The target was the small subunit of bacterial acetolactate synthase, the regulatory partner of an enzyme that makes branched-chain amino acids.

Target sequence: MRHVLVALVQDEPGMLARMGNLFARRGYNVESFTAGASELPGVTRITIVVEGSSTALDQIAKQFRKLVGSVKVADVTADTNQLAHEMLLVKVGVSAKTRQEVVNLADLFKARIVDVSTTTLMLEATGEPDKLDKLLDVLRPFGIKEQARTGAVFMSRGPKVLNQRQIVASDRKYLAE

The binder was a minibinder of 63 residues, built from an N-terminal helix followed by β-strands.

Starting binder sequence: MSARQAEFALADALADADLGGRRDYVLAFRRYGPNDAVLQLFRPDGSWIMRRFKDGRVTRRER

Co-folded model of the target and the binder:
């Protein structure tokens, strides 16, 4: 069964190493792991997608909550109000005959061309996993030379927040950027 | 408990990130299959590092 955890942890020496060792020692099937800065200074937001039992997930969540500097750990697997968003980089083979067709497909999926050569185009795309899957499907006939996907970042729609602080209206300009 | 090669690679990459002292990056890991995974690190200046772990091989790309 697929489970999704979202965590806020303080940036402390050894924090990421301890998390990595937890995954390695326990044999959890990590499908994706995304980490980056959060809205709280010195606090990292982490999204983890794991394949495993509910018992294994409970154990991961408990171990994360015991980490020094752990701020919040939430199992959001059953939350149907979550938005999942990924970033994709893909390098596609092109020729003089096919280049414009790939450019048109990029436009249809609102993907950005971020690098151009005589034989390749590199596209950057963001969106829900299904959108990115469809983009890869339509690009496959041209030859996918290289790809990388970040895995999804999960966040609740609407006013609910993970750290239980309320977002005030004056902060909406940060959300627009 | 034995971990798959990609989980060990994730643990090693997270340890490397800690030793580098980097706090303003995005780290992403995604599995495509039992022996196929990608780890990426993105920096604020737009540069990135990618490692692909496939069938016991590791390849690295940078920009």
């Amino acid at each position: 069964m697929r489970h999704v955890l979202v965590a806020l942890v303080q940036d402390e020496p050894g924090m990421l190493a301890r998390m990595g060792n937890l995954f390695a020692r326990r044999g959890y099937n990590v499908e994706s792991f995304t980490a980056g800065a959060s809205e709280l200074p010195g606090v990292t937001r982490i999204t983890i997608v794991v394949e495993g039992s509910s018992t294994a997930l409970d154990q991961i969540a408990k171990q994360f909550r015991k980490l020094v500097g752990s701020v919040k750990v939430a199992d959001v697997t059953a939350d149907t109000n979550q938005l999942a968003h990924e970033m994709l980089l893909v390098k596609v083979g092109v020729s003089a005959k096919t280049r414009q067709e790939v450019v048109n497909l990029a436009d249809l999926f609102k993907a950005r061309i971020v690098d151009v050569s005589t034989t390749t185009l590199m596209l950057e795309a963001t969106g829900e996993p299904d959108k990115l899957d469809k983009l890869l499907d339509v690009l496959r006939p041209f030859g996918i030379k290289e790809q990388a996907r970040t895995g999804a970042v999960f966040m609740s729609r609407g006013p609910k927040v993970l750290n239980q602080r309320q977002i005030v209206a004056s902060d909406r300009k940060y959300l627009a950027e | 408990m034995s971990a798959r090669q990609a989980e060990f690679a994730l643990a090693d990459a997270l340890a490397d990130a800690d030793l580098g002292g980097r706090r303003d990056y995005v780290l992403a890991f995604r599995r495509y299959g039992p022996n196929d995974a990608v780890l990426q690190l993105f920096r604020p200046d737009g540069s990135w590092i990618m490692r692909r772990f496939k069938d016991g091989r590791v390849t690295r790309r940078e920009r």

The site on the target combined a helix (Met15 to Ala24), an exposed strand (Asn29 to Ala37), a patch around Glu86 and Met87, and the segment from Glu146 to Ala152. It was greasy at Leu16, Val30 and Phe33, with charge at Asp11, Glu31, Glu86, Glu146 and Arg149. In the starting model, the binder's helix lay against the target's helix, while the binder's first strand, around Phe29, paired backbone to backbone with the target's exposed strand. Every structure and every change in binding described here was computed, not measured.

## Variant 1: positions 7 and 42

With Glu7 to Trp and Phe42 to Tyr, the binder was predicted to hold the target just as firmly. The incumbent stayed. Glu7, on the helix, had only grazed the target near Ala24 and Val30, whereas Phe42, on the second strand, had packed against the target's Met87 and Thr150. Neither new side chain could be placed reliably, so the contacts do not explain the tie.

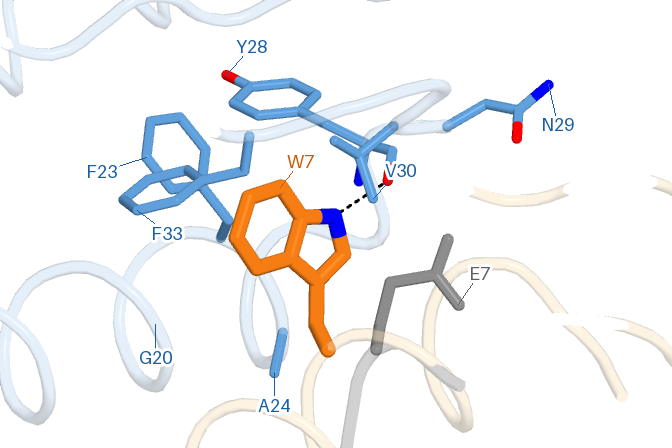
Glu7 to Trp, with the old side chain in gray, the new one in orange and the target's residues, including Ala24, Val30 and Phe33, in blue. The close-ups each come from a single predicted structure, whose polar contacts are dashed; the discussion ignores those that don't recur across predictions.

## Variant 2: positions 7 and 27

Looking at Glu7 to Val and Leu27 to Ile, the predicted binding verdict was neutral, and the incumbent was kept. Val7 packed on the target's Phe23 and Ala24. Ile27 kept Leu27's packing on Phe33 and its backbone pairing with Ala35, while the binder's Arg31 lost a side-chain hydrogen bond to the backbone of Val30. The new greasy contact may have been offset by that loss.

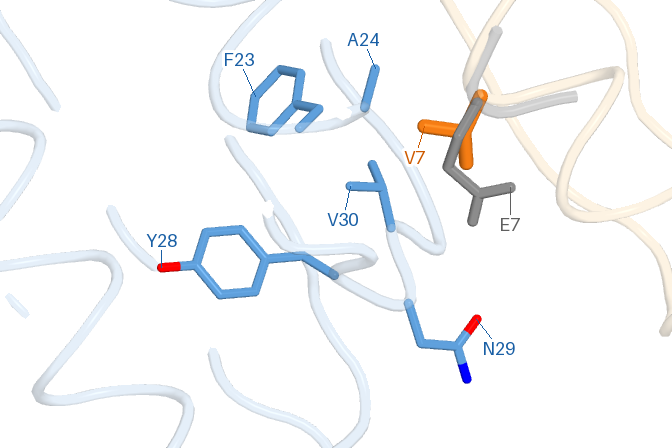
Glu7 to Val, near the target's Phe23, Ala24 and Val30.

## Variant 3: positions 7 and 14

The effect of Glu7 to Arg and Leu14 to Asn on predicted binding, judged against the incumbent, was a reduction, so neither mutation was carried forward. Leu14, on the helix, had packed against the target's Leu16 and Phe33. Neither replacement had a reliable placement. Polar Asn probably suited that greasy pocket poorly, though Arg7 may have contributed.

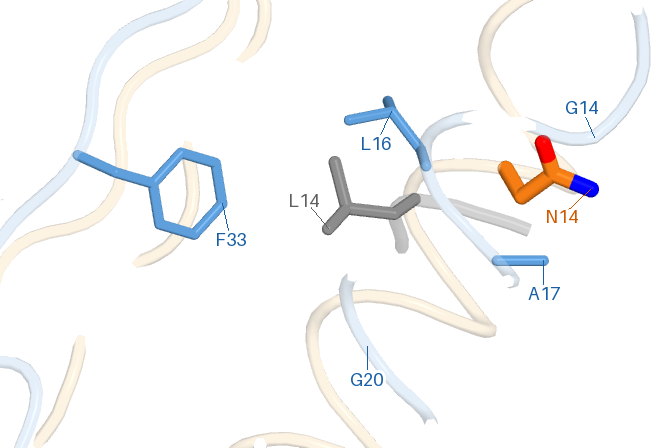
Leu14 to Asn, near the target's Leu16, Gly20 and Phe33.

## Variant 4: positions 29 and 63

With Phe29 to Lys and Arg63 to His, the binder was predicted to hold the target less firmly, and the incumbent remained. Phe29, in the first strand, had packed on the target's Val30, Ser32 and Phe33 and paired through its backbone with Phe33. Arg63 had made no steady contact. Neither new side chain was placed with confidence. A likely reason is that charged Lys could not replace the aromatic packing.

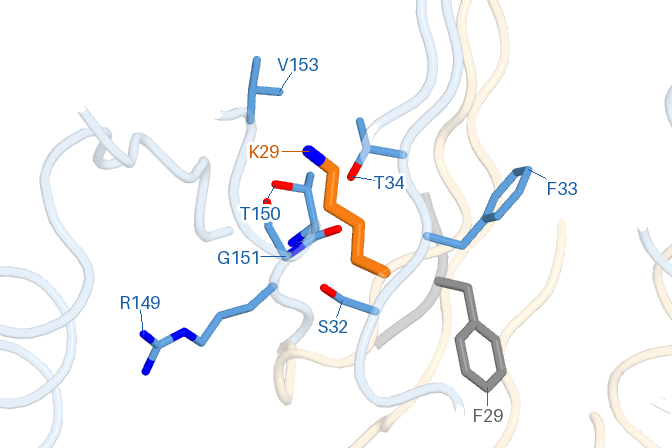
Phe29 to Lys, with the variant laid onto the earlier design's pose, near the target's Phe33, Arg149 and Thr150.

## Variant 5: position 29

Looking at Phe29 to Tyr, the predicted binding verdict was neutral, and Phe29 stayed in the incumbent. Tyr29 kept the packing on the target's Val30, Ser32 and Phe33, along with the backbone pairing to Phe33. The likely reason is that Tyr preserved the aromatic ring and added only a hydroxyl.

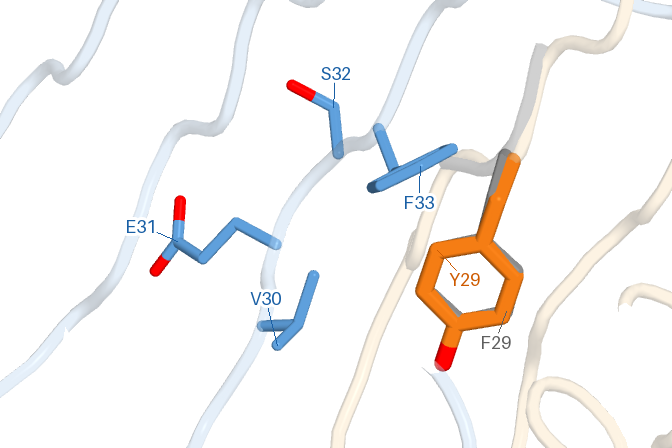
Phe29 to Tyr, near the target's Val30, Glu31, Ser32 and Phe33.

## Variant 6: position 29

The effect of Phe29 to Ser on predicted binding, judged against the incumbent, was a reduction, and the mutation was dropped. Phe29's packing on the target's Val30, Ser32 and Phe33 had no dependable counterpart, because Ser29 could not be placed reliably. Ser was probably too small and too polar to fill the aromatic ring's place.

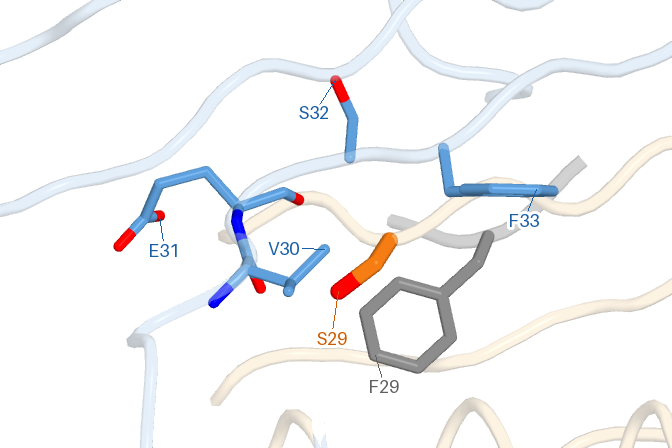
Phe29 to Ser, with the variant laid onto the earlier design's pose, near the target's Val30 and Phe33.

## Variant 7: positions 14 and 30

With Leu14 to Phe and Arg30 to Asp, the binder was predicted to hold the target less firmly. The incumbent was unchanged. Leu14 had packed on the target's Leu16 and Phe33. Arg30, in the first strand, had formed a salt bridge with Glu86 and packed on Arg149, despite the like charge there. Neither replacement was modelled reliably. Asp30 probably forfeited the attraction to Glu86, but the pair leaves the blame undivided.

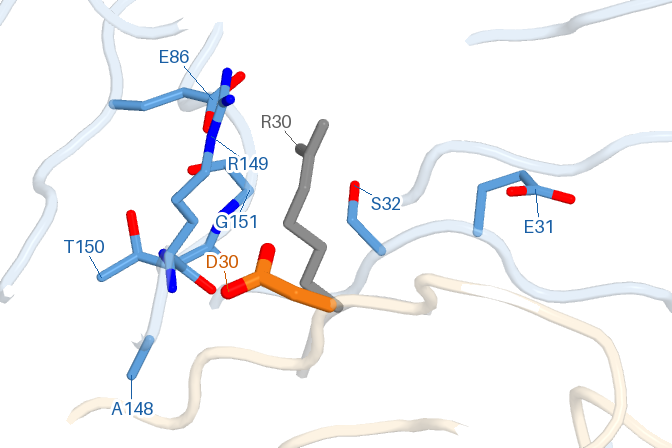
Arg30 to Asp, with the variant laid onto the earlier design's pose, near the target's Glu86 and Arg149.

## Variant 8: positions 1 and 29

Looking at Met1 to Ser and Phe29 to His, the predicted binding verdict was unfavorable, and the incumbent was retained. Met1 had made no steady contact, while Phe29 had held its place against the target's Val30, Ser32 and Phe33. Neither new residue had a trustworthy placement. His is aromatic, but smaller and more polar than Phe, which may have made it a poor substitute.

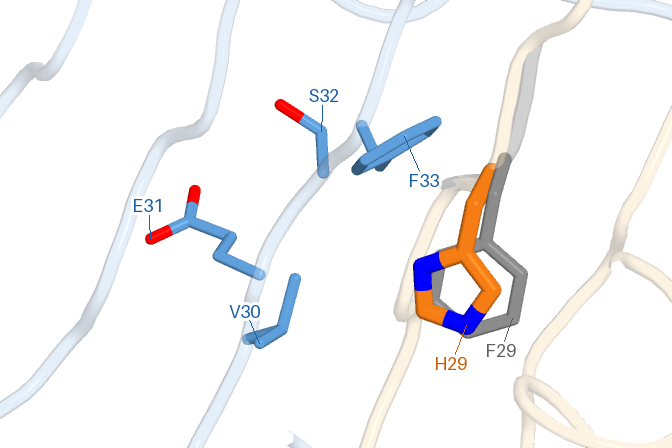
Phe29 to His, near the target's Val30, Glu31, Ser32 and Phe33.

## Variant 9: positions 18 and 25

The effect of Asp18 to Val and Tyr25 to Leu on predicted binding, judged against the incumbent, was neutral, so both original residues stayed. Asp18's side chain had hydrogen-bonded to the backbone of the target's Met15, Leu16 and Ala17; Val18 made no steady contact. Tyr25 had packed on Leu16, but Leu25 only grazed Ala35 to Ala37. The whole pose shifted, bringing the binder's Phe8 onto Gly20 and Val30 and giving Asp12 a side-chain hydrogen bond to the backbone of Ala17. These gains may have balanced the losses.

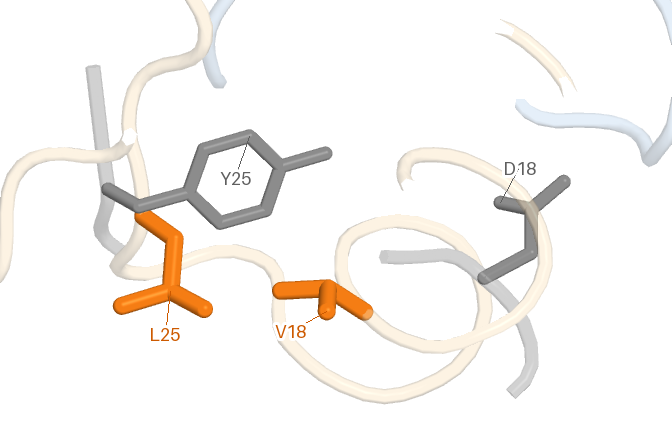
Asp18 to Val and Tyr25 to Leu, with the old binder laid onto the new pose and no target residue close enough to be drawn.

## Variant 10: positions 25 and 63

With Tyr25 to Phe and Arg63 to His, the binder was predicted to hold the target just as firmly, and the incumbent stood. Tyr25, in a loop, had packed on the target's Leu16; Phe25 made only light contact there and around Ala35 to Ala37. Position 63 had no steady contact before or after. Elsewhere, the binder's Trp48 gained packing on Leu89, which may have compensated.

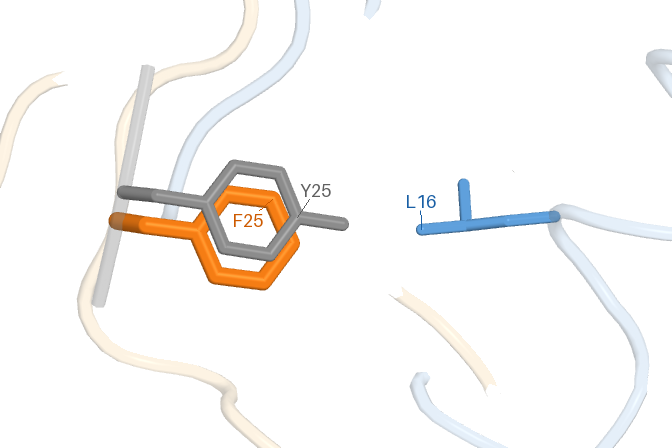
Tyr25 to Phe, near the target's Leu16.

## Variant 11: positions 10 and 28

Looking at Leu10 to Tyr and Ala28 to Thr, the predicted binding verdict was favorable, and this variant became the incumbent. Leu10 had packed on the target's Phe23, but Tyr10 made no steady contact. In the first strand, Ala28 had touched Thr150; Thr28 packed on both Thr34 and Thr150. The binder's Arg30 also gained a side-chain hydrogen bond to the backbone of Thr150. The larger Thr side chain probably helped, though the mutations were not separated.

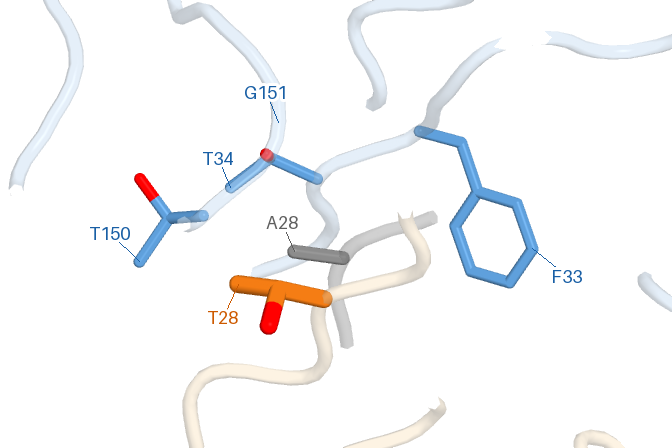
Ala28 to Thr, near the target's Phe33, Thr34, Thr150 and Gly151.

## Variant 12: positions 29 and 32

The effect of Phe29 to Arg and Tyr32 to Arg on predicted binding, judged against the incumbent, was a large reduction, and both mutations were discarded. Phe29 had packed on the target's Val30, Ser32 and Phe33, and Tyr32's side chain had hydrogen-bonded to the backbone of Arg149. Neither Arg could be placed reliably. Extra positive charge near Arg149 was probably unwelcome, but the two changes cannot be weighed separately.

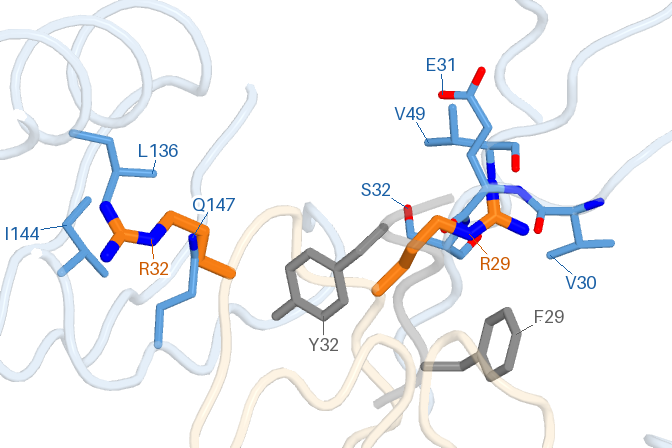
Phe29 to Arg and Tyr32 to Arg, with the variant laid onto the earlier design's pose, near the target's Val30, Glu31, Ser32 and Gln147.

## Variant 13: position 29

With Phe29 to Tyr, the binder was predicted to hold the target more firmly, and Tyr29 entered the incumbent. The same mutation had made no clear difference in the starting design. Here too, Tyr29 kept the packing on the target's Val30, Ser32 and Phe33 and the backbone pairing with Phe33. The contacts do not explain the gain.

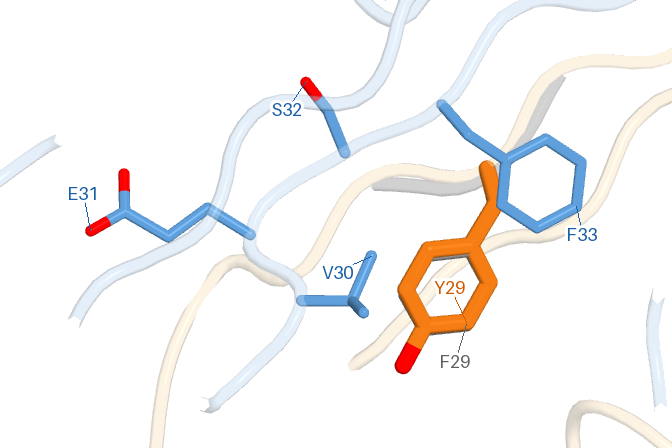
Phe29 to Tyr in the newer incumbent, near the target's Val30, Glu31, Ser32 and Phe33.

## Variant 14: positions 8 and 19

Looking at Phe8 to Met and Leu19 to His, the predicted binding verdict was favorable, and the pair was carried forward. Phe8, on the helix, had packed on the target's Leu16, Met19, Gly20, Val30 and Phe33; Met8 kept the last three. Position 19 made no steady contact either way. The binder's Arg4 gained packing on Asn29 and its Tyr29 on Glu31, while Phe42 lost Thr150. Flexible, greasy Met may simply have fitted better.

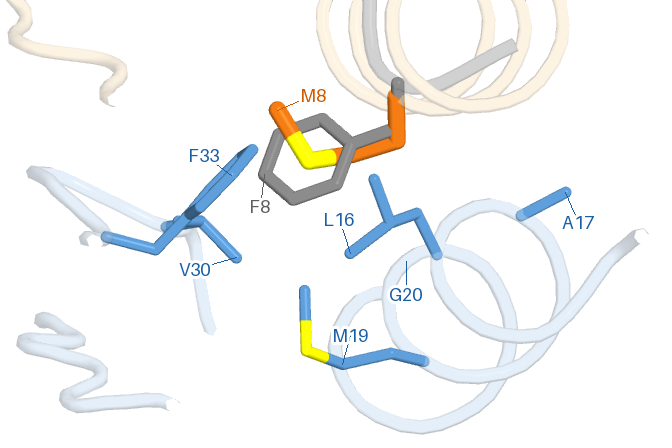
Phe8 to Met, near the target's Leu16, Gly20, Val30 and Phe33.

## Variant 15: positions 4 and 29

The effect of Arg4 to Leu and Tyr29 to Phe on predicted binding, judged against the incumbent, was a large reduction, and the incumbent was kept. Arg4, near the start of the helix, had packed on the target's Asn29; Leu4 moved to Val30. Phe29 kept Ser32, Phe33 and the backbone pairing, but lost Val30 and Glu31. Losing polar groups at both positions may have hurt, though neither mutation was tested alone in this setting.

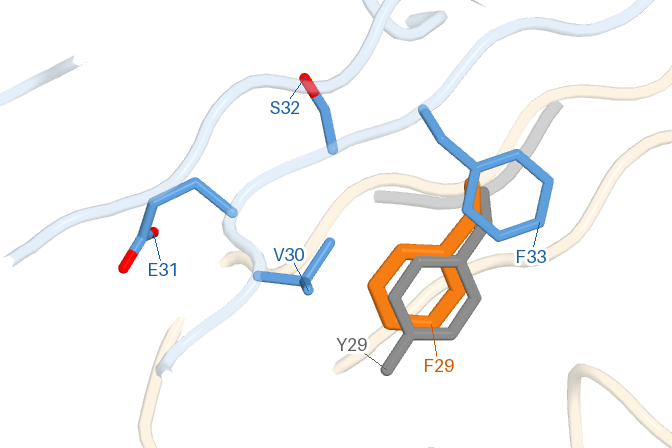
Tyr29 to Phe, near the target's Val30, Glu31, Ser32 and Phe33.

## Variant 16: positions 4 and 25

With Arg4 to Asn and Tyr25 to Trp, the binder was predicted to hold the target more firmly, and this variant became the incumbent. Asn4 packed on the target's Asn29 and Val30, and its side chain hydrogen-bonded to Val30's backbone. Trp25 packed on Ala35, which Tyr25 had only grazed. The binder's Arg23 also gained a salt bridge with Asp11. The added polar and aromatic contacts plausibly helped together; no single one can be credited.

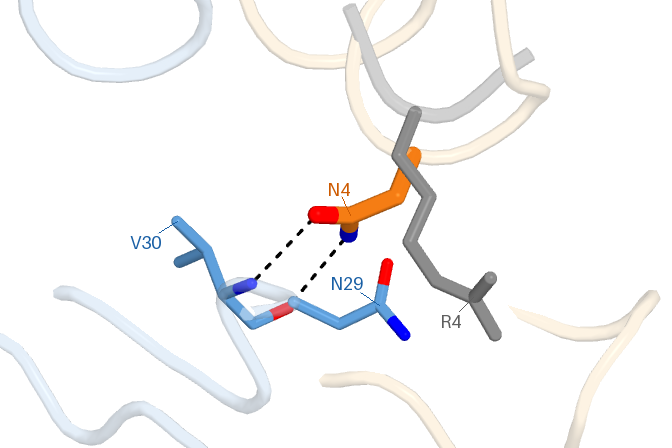
Arg4 to Asn, near the target's Asn29 and Val30.

## Variant 17: positions 8 and 28

Looking at Met8 to Phe and Thr28 to Ala, the predicted binding verdict was strongly unfavorable, and both mutations were rejected. Phe8 kept Met8's contacts with the target's Gly20, Val30 and Phe33 and added Met19. Thr28's side chain had hydrogen-bonded to Thr34 and to the backbone of Phe33 and Gly151; Ala28 kept only packing on Thr150. Ala cannot make such side-chain bonds, a likely part of the loss, though Phe8 may share in it.

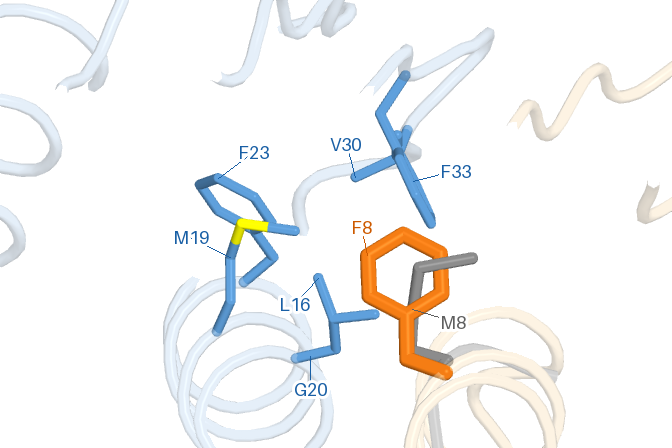
Met8 to Phe, near the target's Met19, Gly20, Val30 and Phe33.

## Variant 18: position 29

The effect of Tyr29 to Ser on predicted binding, judged against the incumbent, was a large reduction, so Tyr29 stayed. Tyr29 had packed on the target's Val30, Glu31, Ser32 and Phe33 and paired through its backbone with Phe33. Ser29 had no reliable placement. As before, Ser was probably too small and polar to replace an aromatic ring.

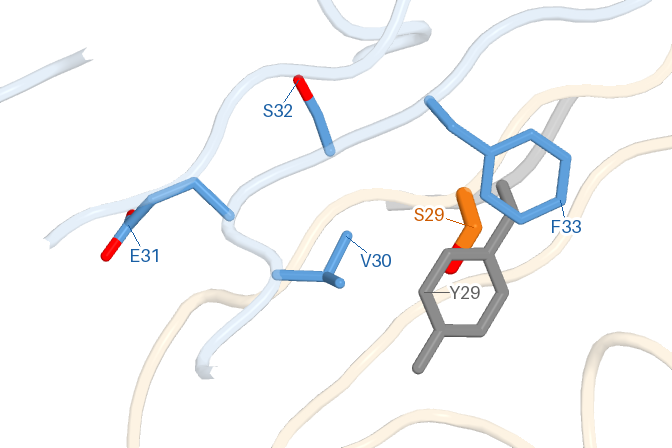
Tyr29 to Ser, near the target's Val30, Glu31, Ser32 and Phe33.

## The overall best

The overall best was the variant that introduced Asn4 and Trp25. Its predicted gain over the starting design was large, and its interface was modelled with confidence.

Final binder sequence: MSANQAEMAYADALADADHGGRRDWVLTYRRYGPNDAVLQLFRPDGSWIMRRFKDGRVTRRER

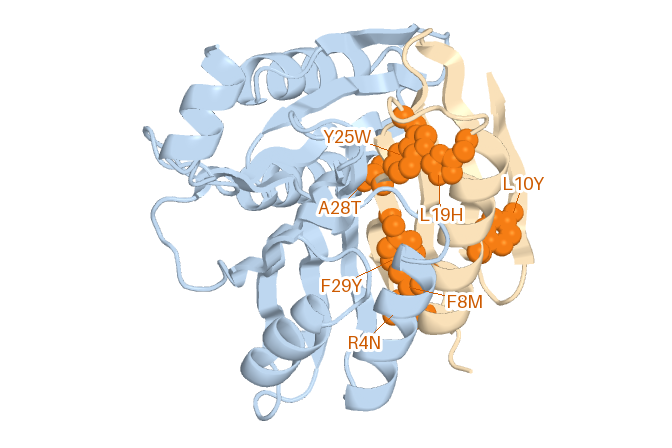
The whole final complex, with the target in pale blue, the binder in pale orange and the side chains that differ from the start as orange spheres.

## What this target wants from a binder

The predictions favored a large aromatic side chain at position 29, against the target's Val30 and Phe33. Tyr was as good as Phe or better. Ser failed alone in two settings, and Lys, His and Arg failed in company with other mutations.

Beside it, position 28 favored Thr, which could both pack and hydrogen-bond near Thr34 and Gly151, over Ala. On the helix, position 8 favored Met over Phe against Gly20, Val30 and Phe33. Both preferences came from paired mutations, so they remain provisional. Leu14 was best left alone: Asn and Phe each appeared in weaker pairs.

At the edges, Asn4 suited the polar backbone at Val30 and Trp25 suited Ala35, though they arrived together. The models also favored keeping positive charge facing the target's acids, with Arg23 near Asp11, Arg30 near Glu86 and Arg61 near Glu146. Only Arg30 was tested, and then alongside another change.

The main things to avoid were small or charged residues at position 29 and, more tentatively, a negative charge at position 30 or added positive charge near Arg149.